Nanobody mutants against the bacterial addiction module toxin RelE

Target sequence: MPSLEKLLAKFSKEERETIKPLIELIVSLNWNSLDIKKLKGHQILFRVRKGNIRIIFSKEKKDIFILAIDRRNESTYKL

Starting nanobody: QVQLVESGGGLVQPGRSLRLSCAASGYTLSNALMAWYRQAPGKQRELVASITRSGRTNYADSVKGRFTISRDNGKNTVYLQMNSLKPEDTAVYYCNVGQGLYWGQGTQVTVSS

Here is the predicted structure of the unmutated complex.
């Protein structure tokens, strides 16, 4: 299980200030304001989006593990 | 504003026990994974024990059977019971929440004759 220190190492201070509140909402199960999606083919994996930031996490019952934090590659088509 | 405060460290002889506490303010510990890490001089910080939101525990092999992590949600506190202490357990012990979202300042544990 990765540490947030490792997951956030590639992000600027400004980006981390955006990401940290999202993580707090995810882990506290306060999801109402989140752009959240369950990942197809996975029963326990979810993705949260904000701007170019994507957070992948698992939820099994009420246990949350942050697994990845990425920037989304832009395509030539809108999503 | 979130604070995690560790306590219960000290100097003890090998074979003795200590109980560390990590009390939180500004954050509800029952919402998150909690963990104890330790760092000895000249070494990397290592995971000692963790407890999930649902209460599942995990331990480093070097401490299994000797250390026990627990949580008291009514006191917003996580504990590390350390039995049969050895000199190699000497380190600064840190608690954290949320895979490192917040860290305490650490408490020194020294095991020496």
């Amino acid at each position: 299980m990765p540490s947030l220190e490792k997951l956030l190492a590639k992000f600027s201070k400004e980006e981390r200030e955006t990401i940290k509140p999202l993580i707090e909402l995810i882990v506290s199960l306060n999801w109402n304001s989140l752009d959240i999606k369950k990942l197809k083919g996975h029963q326990i994996l979810f993705r949260v989006r904000k701007g170019n930031i994507r957070i992948i996490f698992s939820k099994e019952k009420k246990d949350i593990f942050i697994l990845a934090i990425d920037r989304r590659n832009e395509s030539t088509y809108k999503l | 504003q979130v604070q995690l405060v560790e306590s219960g460290g000290g100097l003890v002889q090998p074979g003795r026990s200590l109980r560390l506490s990590c009390a939180a303010s500004g954050y509800t510990l029952s919402n998150a994974l909690m963990a104890w890490y330790r760092q000895a001089p000249g070494k990397q910080r290592e995971l000692v024990a963790s407890i999930t939101r649902s209460g599942r525990t995990n331990y480093a092999d070097s401490v299994k059977g000797r250390f026990t992590i627990s949580r008291d949600n009514g006191k917003n506190t996580v504990y590390l019971q350390m039995n049969s202490l050895k000199p190699e357990d000497t380190a600064v012990y840190y608690c954290n929440v949320g895979q490192g979202l917040y860290w305490g300042q650490g408490t020194q544990v020294t095991v020496s004759s």

The site on RelE spans the N-terminus (M1 to E5), a helical face (K20 to S28) followed by L29, and a strand-and-loop stretch (E60 to I66). The nanobody's CDR2 sits around target D63, CDR3 reaches the N-terminus and helical face, CDR1 meets M1 and S28, and framework R45 pairs with target E5. Numbering is sequential along each chain, with no antibody scheme. All structures here are modeled, so every binding effect is a prediction, not a measurement.

Mutations are always in the nanobody, and the starting design is the first current lead.

The first mutant combines L33I and L101Y, and it is predicted to bind RelE more loosely than the current lead. In CDR1, I33 keeps target M1 and adds F65. In CDR3, Y101 retains target L4 and K20 and reaches L8, but gives up I23 and E24, suggesting that a flat ring fits this face less well than leucine.

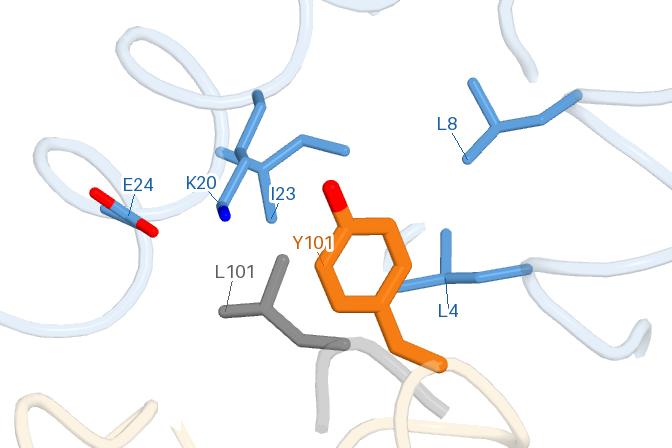
L101Y near target L4, L8, K20, I23 and E24, with the old side chain gray, the new one orange and target residues blue. Only one of the repeated predictions is pictured each time, with dashes for its possible hydrogen bonds; a bond that most other predictions lack is treated as absent in the text.

For L101Q with Y102N, the predicted effect on binding is strongly unfavorable. No reliable pose emerges. The pair replaces a hydrophobic contact with target L4 and I23, and a tyrosine hydrogen-bonded to E24, with polar amides that probably cover less of the helix.

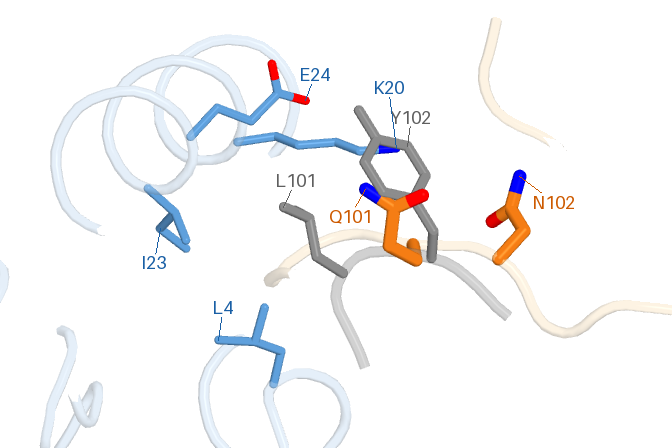
L101Q and Y102N overlaid on the lead's pose, beside target L4, K20, I23 and E24.

The S54R/L101H mutant's modeled binding falls far short of the current lead's. Its placement is uncertain. Arginine removes the CDR2 hydroxyl that bonds to target D63 and brings positive charge near K62, while histidine makes position 101 more polar. Either could be responsible.

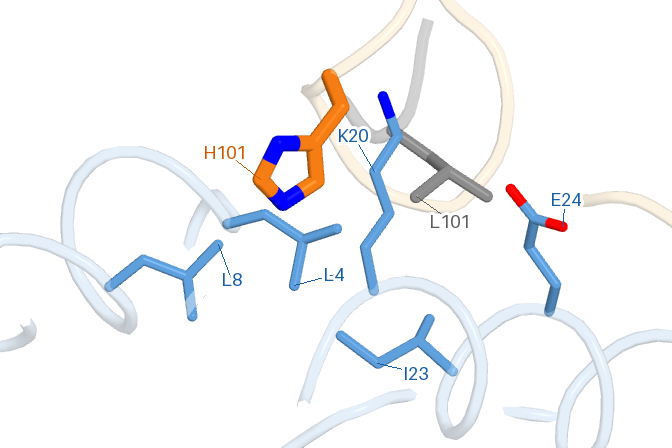
L101H overlaid on the lead's pose, among target L4, L8, K20, I23 and E24.

With L101F and Y102R, the nanobody is predicted to be a much looser binder. F101 touches target L4 and K20 but, like tyrosine, loses I23 and E24. R102 could in principle pair with target E24, yet makes no lasting contact, so the tyrosine's hydrogen bond and packing go unreplaced.

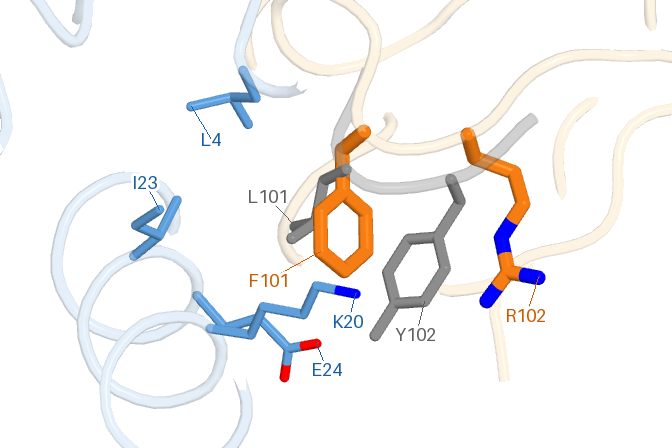
L101F and Y102R with target L4, K20, I23 and E24.

Looking at S54A with L101R, the computed verdict is heavily unfavorable. The complex cannot be modeled with confidence. Alanine has no hydroxyl for target D63, and arginine puts a charge where leucine met L4, I23 and the like-charged K20.

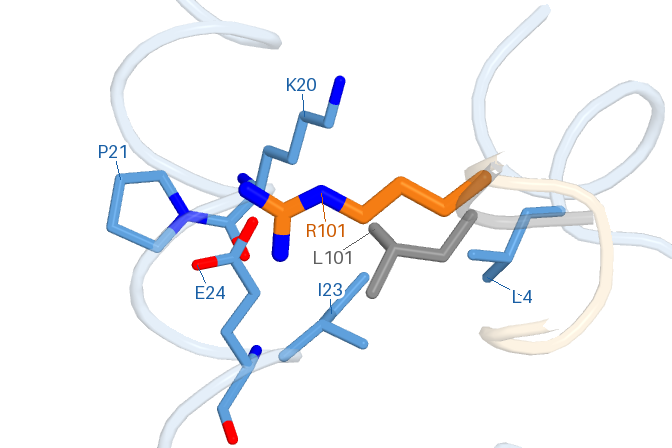
L101R overlaid on the lead's pose, near target L4, K20, P21, I23 and E24.

The S54Y/Y102S mutant is expected to underperform the current lead by a wide margin. No dependable pose is found. Tyrosine may be too bulky for serine's place beside target D63, and serine may be too short for tyrosine's role at E24.

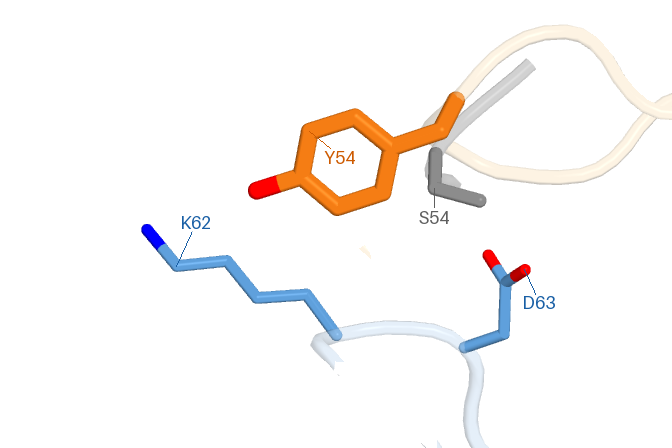
S54Y beside target K62 and D63.

Next come R53Q and Q99L, giving a far weaker predicted binder. Its position on RelE is unresolved. In the lead, R53 hydrogen-bonds to the backbone of target V27, and Q99 to those of P2 and I66. Leucine's side chain cannot form such bonds, a plausible cost.

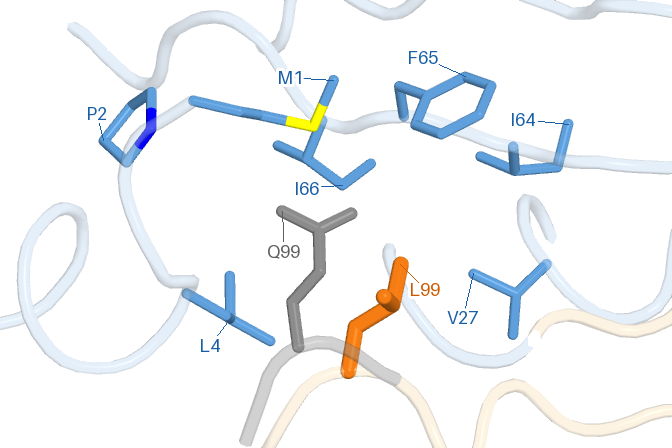
Q99L among target M1, P2, L4, V27, I64, F65 and I66.

For R56K with Q99V, the modeled effect is sharply unfavorable. The pose is again unreliable. Lysine keeps the charge but may not reproduce R56's salt bridges to target E60 and D63, and valine lacks both the reach and the amide of Q99.

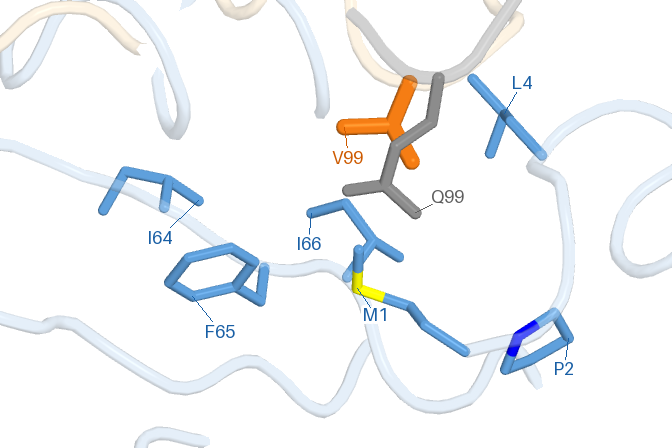
Q99V among target M1, P2, L4, I64, F65 and I66.

The Y27E/L33I mutant outperforms the current lead in predicted binding. In CDR1, Y27 only grazed target V27, E27 makes no persistent contact, and I33 meets M1 as leucine did. Nanobody N31 shifts from target S28 to L29, while R53 loses target V27 and L29 and sits near the like-charged K62. These contacts do not explain the gain. Both mutations are carried forward in the new current lead.

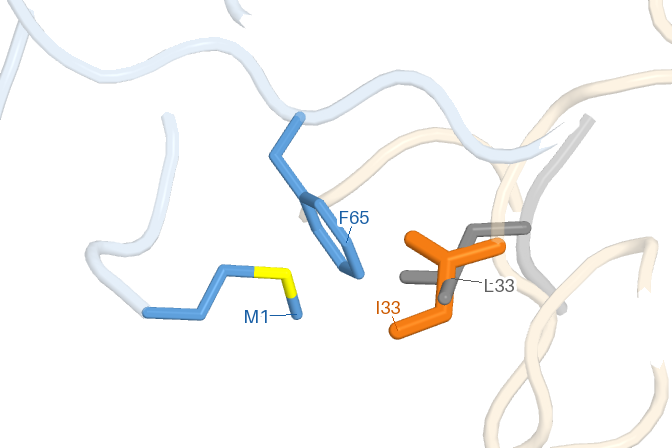
L33I with target M1 and F65.

Adding G98N and Q99Y yields a binder predicted to be much looser than this lead. G98 only brushed target L4, whereas N98 rests against V27. Y99 adds packing with target L4 and V27 and bonds to the backbones of I64 and I66, but Q99's bonds to P2 and L4 disappear. Nanobody R53 also loses target K62 and D63. The extra packing apparently does not make up for these losses.

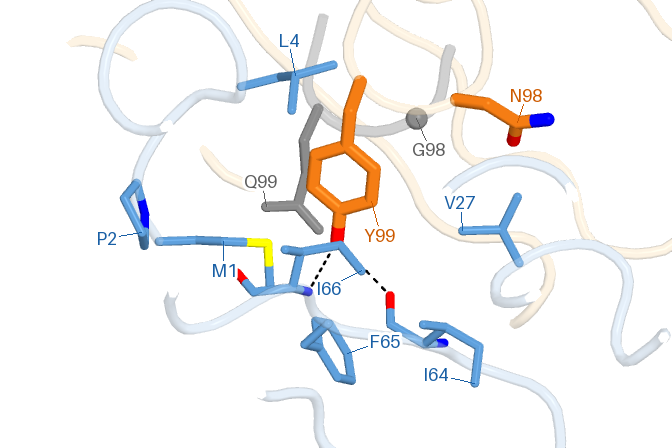
Q99Y and G98N with target M1, P2, L4, V27, I64, F65 and I66.

Looking at N31I with Y102P, the predicted verdict is strongly unfavorable. The model settles on no clear pose. Isoleucine replaces the polar residue beside target L29, while proline removes the side-chain bond to E24 and may distort CDR3.

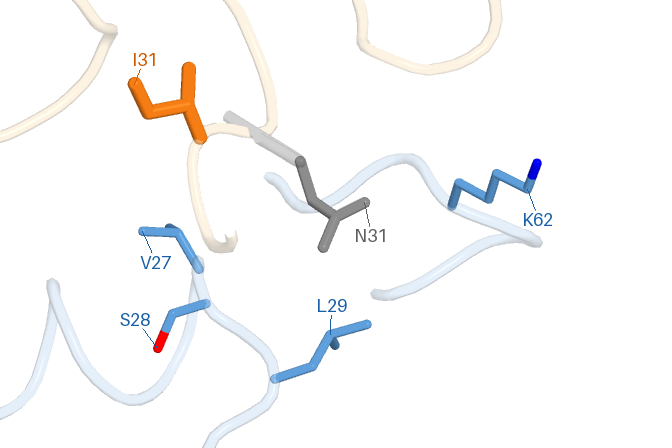
N31I overlaid on the lead's pose, near target V27, S28, L29 and K62.

The L29E/N31S mutant's computed binding surpasses the current lead's. Nanobody position 29 stays peripheral, trading a glancing contact with target V27 for one with S28. Where N31 leaned on target L29, S31 makes backbone-to-backbone hydrogen bonds with V27 and I64, bonds to the K62 backbone and nestles against I64. The smaller side chain probably lets CDR1 approach more closely, although neither mutation is tested alone. This mutant becomes the current lead.

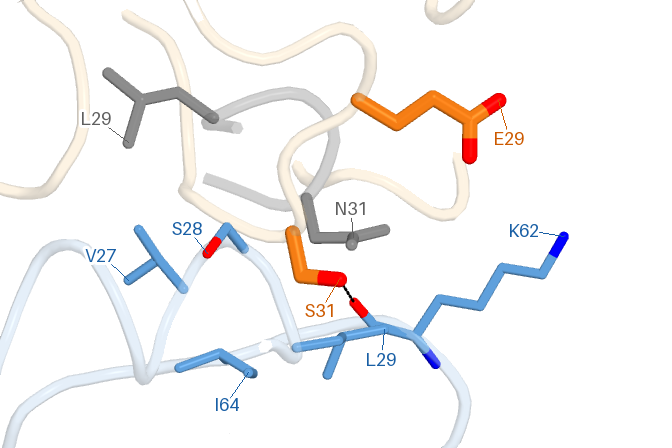
N31S and L29E with target V27, S28, L29, K62 and I64.

With E27I and A32P, the result is a much weaker predicted binder. I27 only skims target E24, and P32 adds I64 to alanine's contact with V27. The pose shifts, and although CDR2 gains contacts, S31 loses its bonds to target V27, K62 and I64. Proline's rigid backbone may disturb its neighbor.

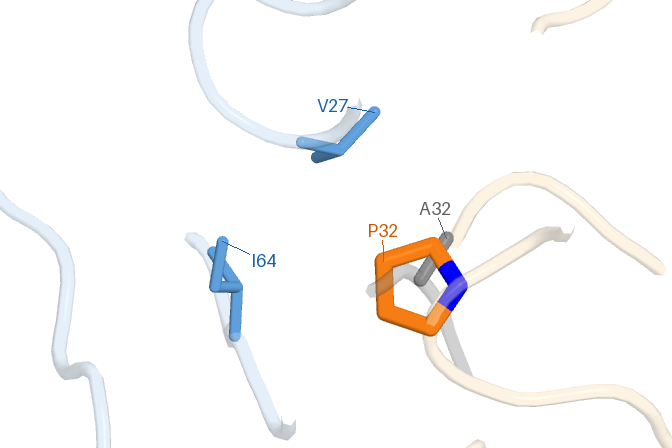
A32P beside target V27 and I64.

For I33W with R53Y, the expected effect is unfavorable. I33 lies against target M1 and F65 in this lead, whereas W33 leaves M1, keeps F65 and gains packing and a backbone bond with D63. Y53 keeps arginine's contacts without the like charge beside target K62. However, S31 loses its bonds to target K62 and I64, and A32 leaves V27, perhaps because tryptophan displaces CDR1.

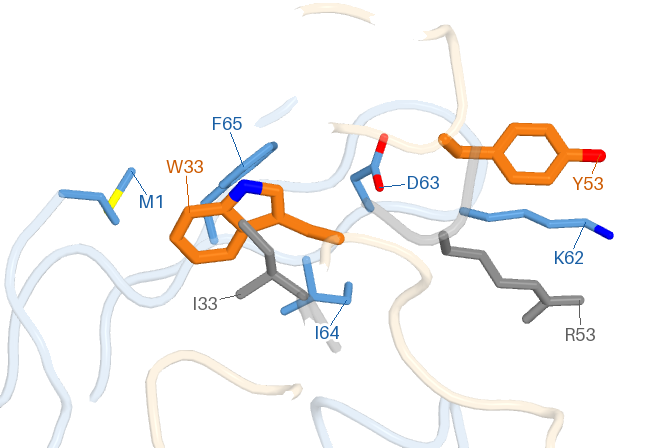
I33W and R53Y with target M1, K62, D63, I64 and F65.

The I33A/G100H mutant trails the current lead badly in predicted binding. It has no trustworthy pose. Alanine is probably too small to span target M1 and F65, and histidine may crowd CDR3 where glycine just reached L4.

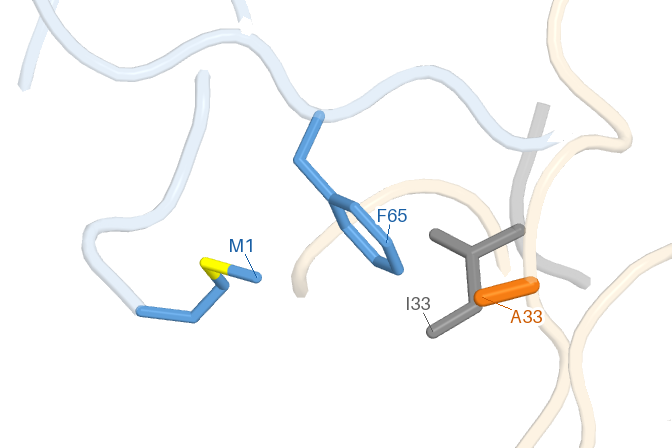
I33A with target M1 and F65.

Combining S31G and L101E gives a binder modeled as far looser. Its docking is uncertain. Glycine removes the serine side chain and may loosen CDR1, while glutamate brings negative charge to target L4, I23 and the acidic E24.

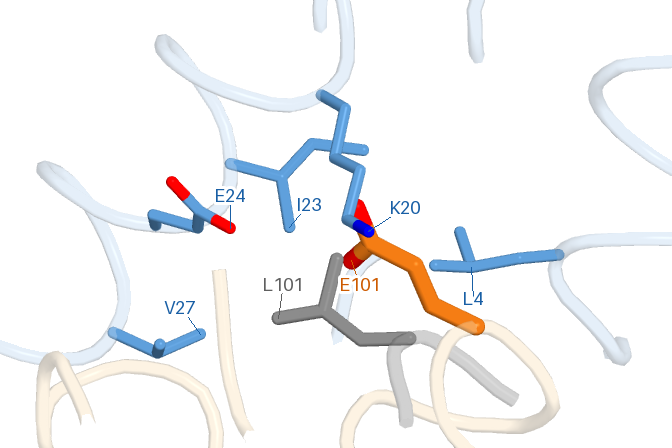
L101E overlaid on the lead's pose, near target L4, K20, I23, E24 and V27.

Looking at A32L with I33M, the computed verdict is very unfavorable. L32 still meets target V27, M33 still meets M1 and F65, and E29 now rests on S28. Yet S31 loses its bonds to target V27, K62 and I64, suggesting that the larger or longer side chains hold the loop away.

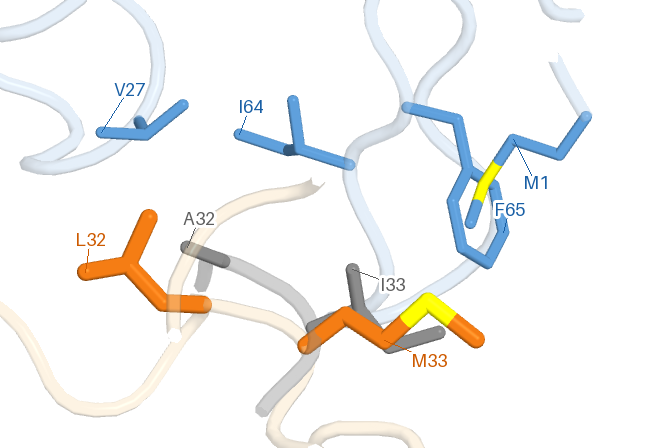
I33M and A32L with target M1, V27, I64 and F65.

The best design overall carries Y27E, L29E, N31S and L33I, all in CDR1. It is predicted to bind better than the start, with moderate confidence in the modeled interface.

Final nanobody: QVQLVESGGGLVQPGRSLRLSCAASGETESSAIMAWYRQAPGKQRELVASITRSGRTNYADSVKGRFTISRDNGKNTVYLQMNSLKPEDTAVYYCNVGQGLYWGQGTQVTVSS

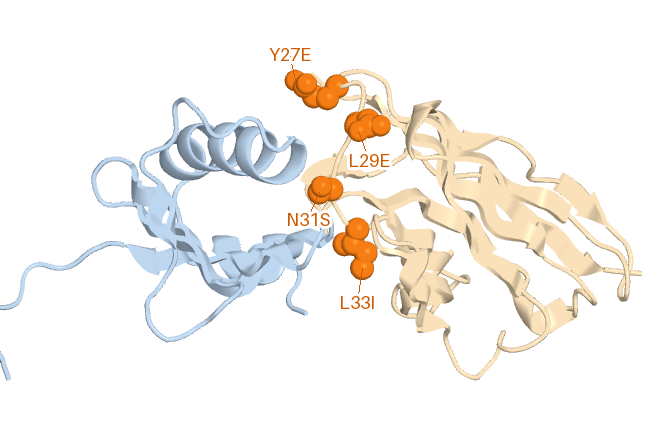
The final complex, with RelE pale blue, the nanobody pale orange and side chains that differ from the start as orange spheres.

For RelE, the predictions favor a CDR1 that lies close to the target backbone: a small serine at 31 bonding to target V27, K62 and I64, alanine at 32 against V27, and a medium-sized hydrophobe at 33 over M1 and F65. Glutamates are accepted at nanobody positions 27 and 29, with no clear interface role. In CDR2, the predictions favor keeping T52, S54 and R56, whose hydroxyls and positive charge engage target D63, with R53 adding a backbone bond. In CDR3, they favor Q99 for bonds to the backbones of target P2, L4 and I66, aliphatic L101 against L4 and I23, and Y102 against E24.

The modeled results argue against rings, polar groups or charges at 101, against replacing Q99 or Y102, and against extra bulk at 32 or 33 that disrupts the bonds of S31. Because every mutant changes two positions, these preferences are inferences from pairs.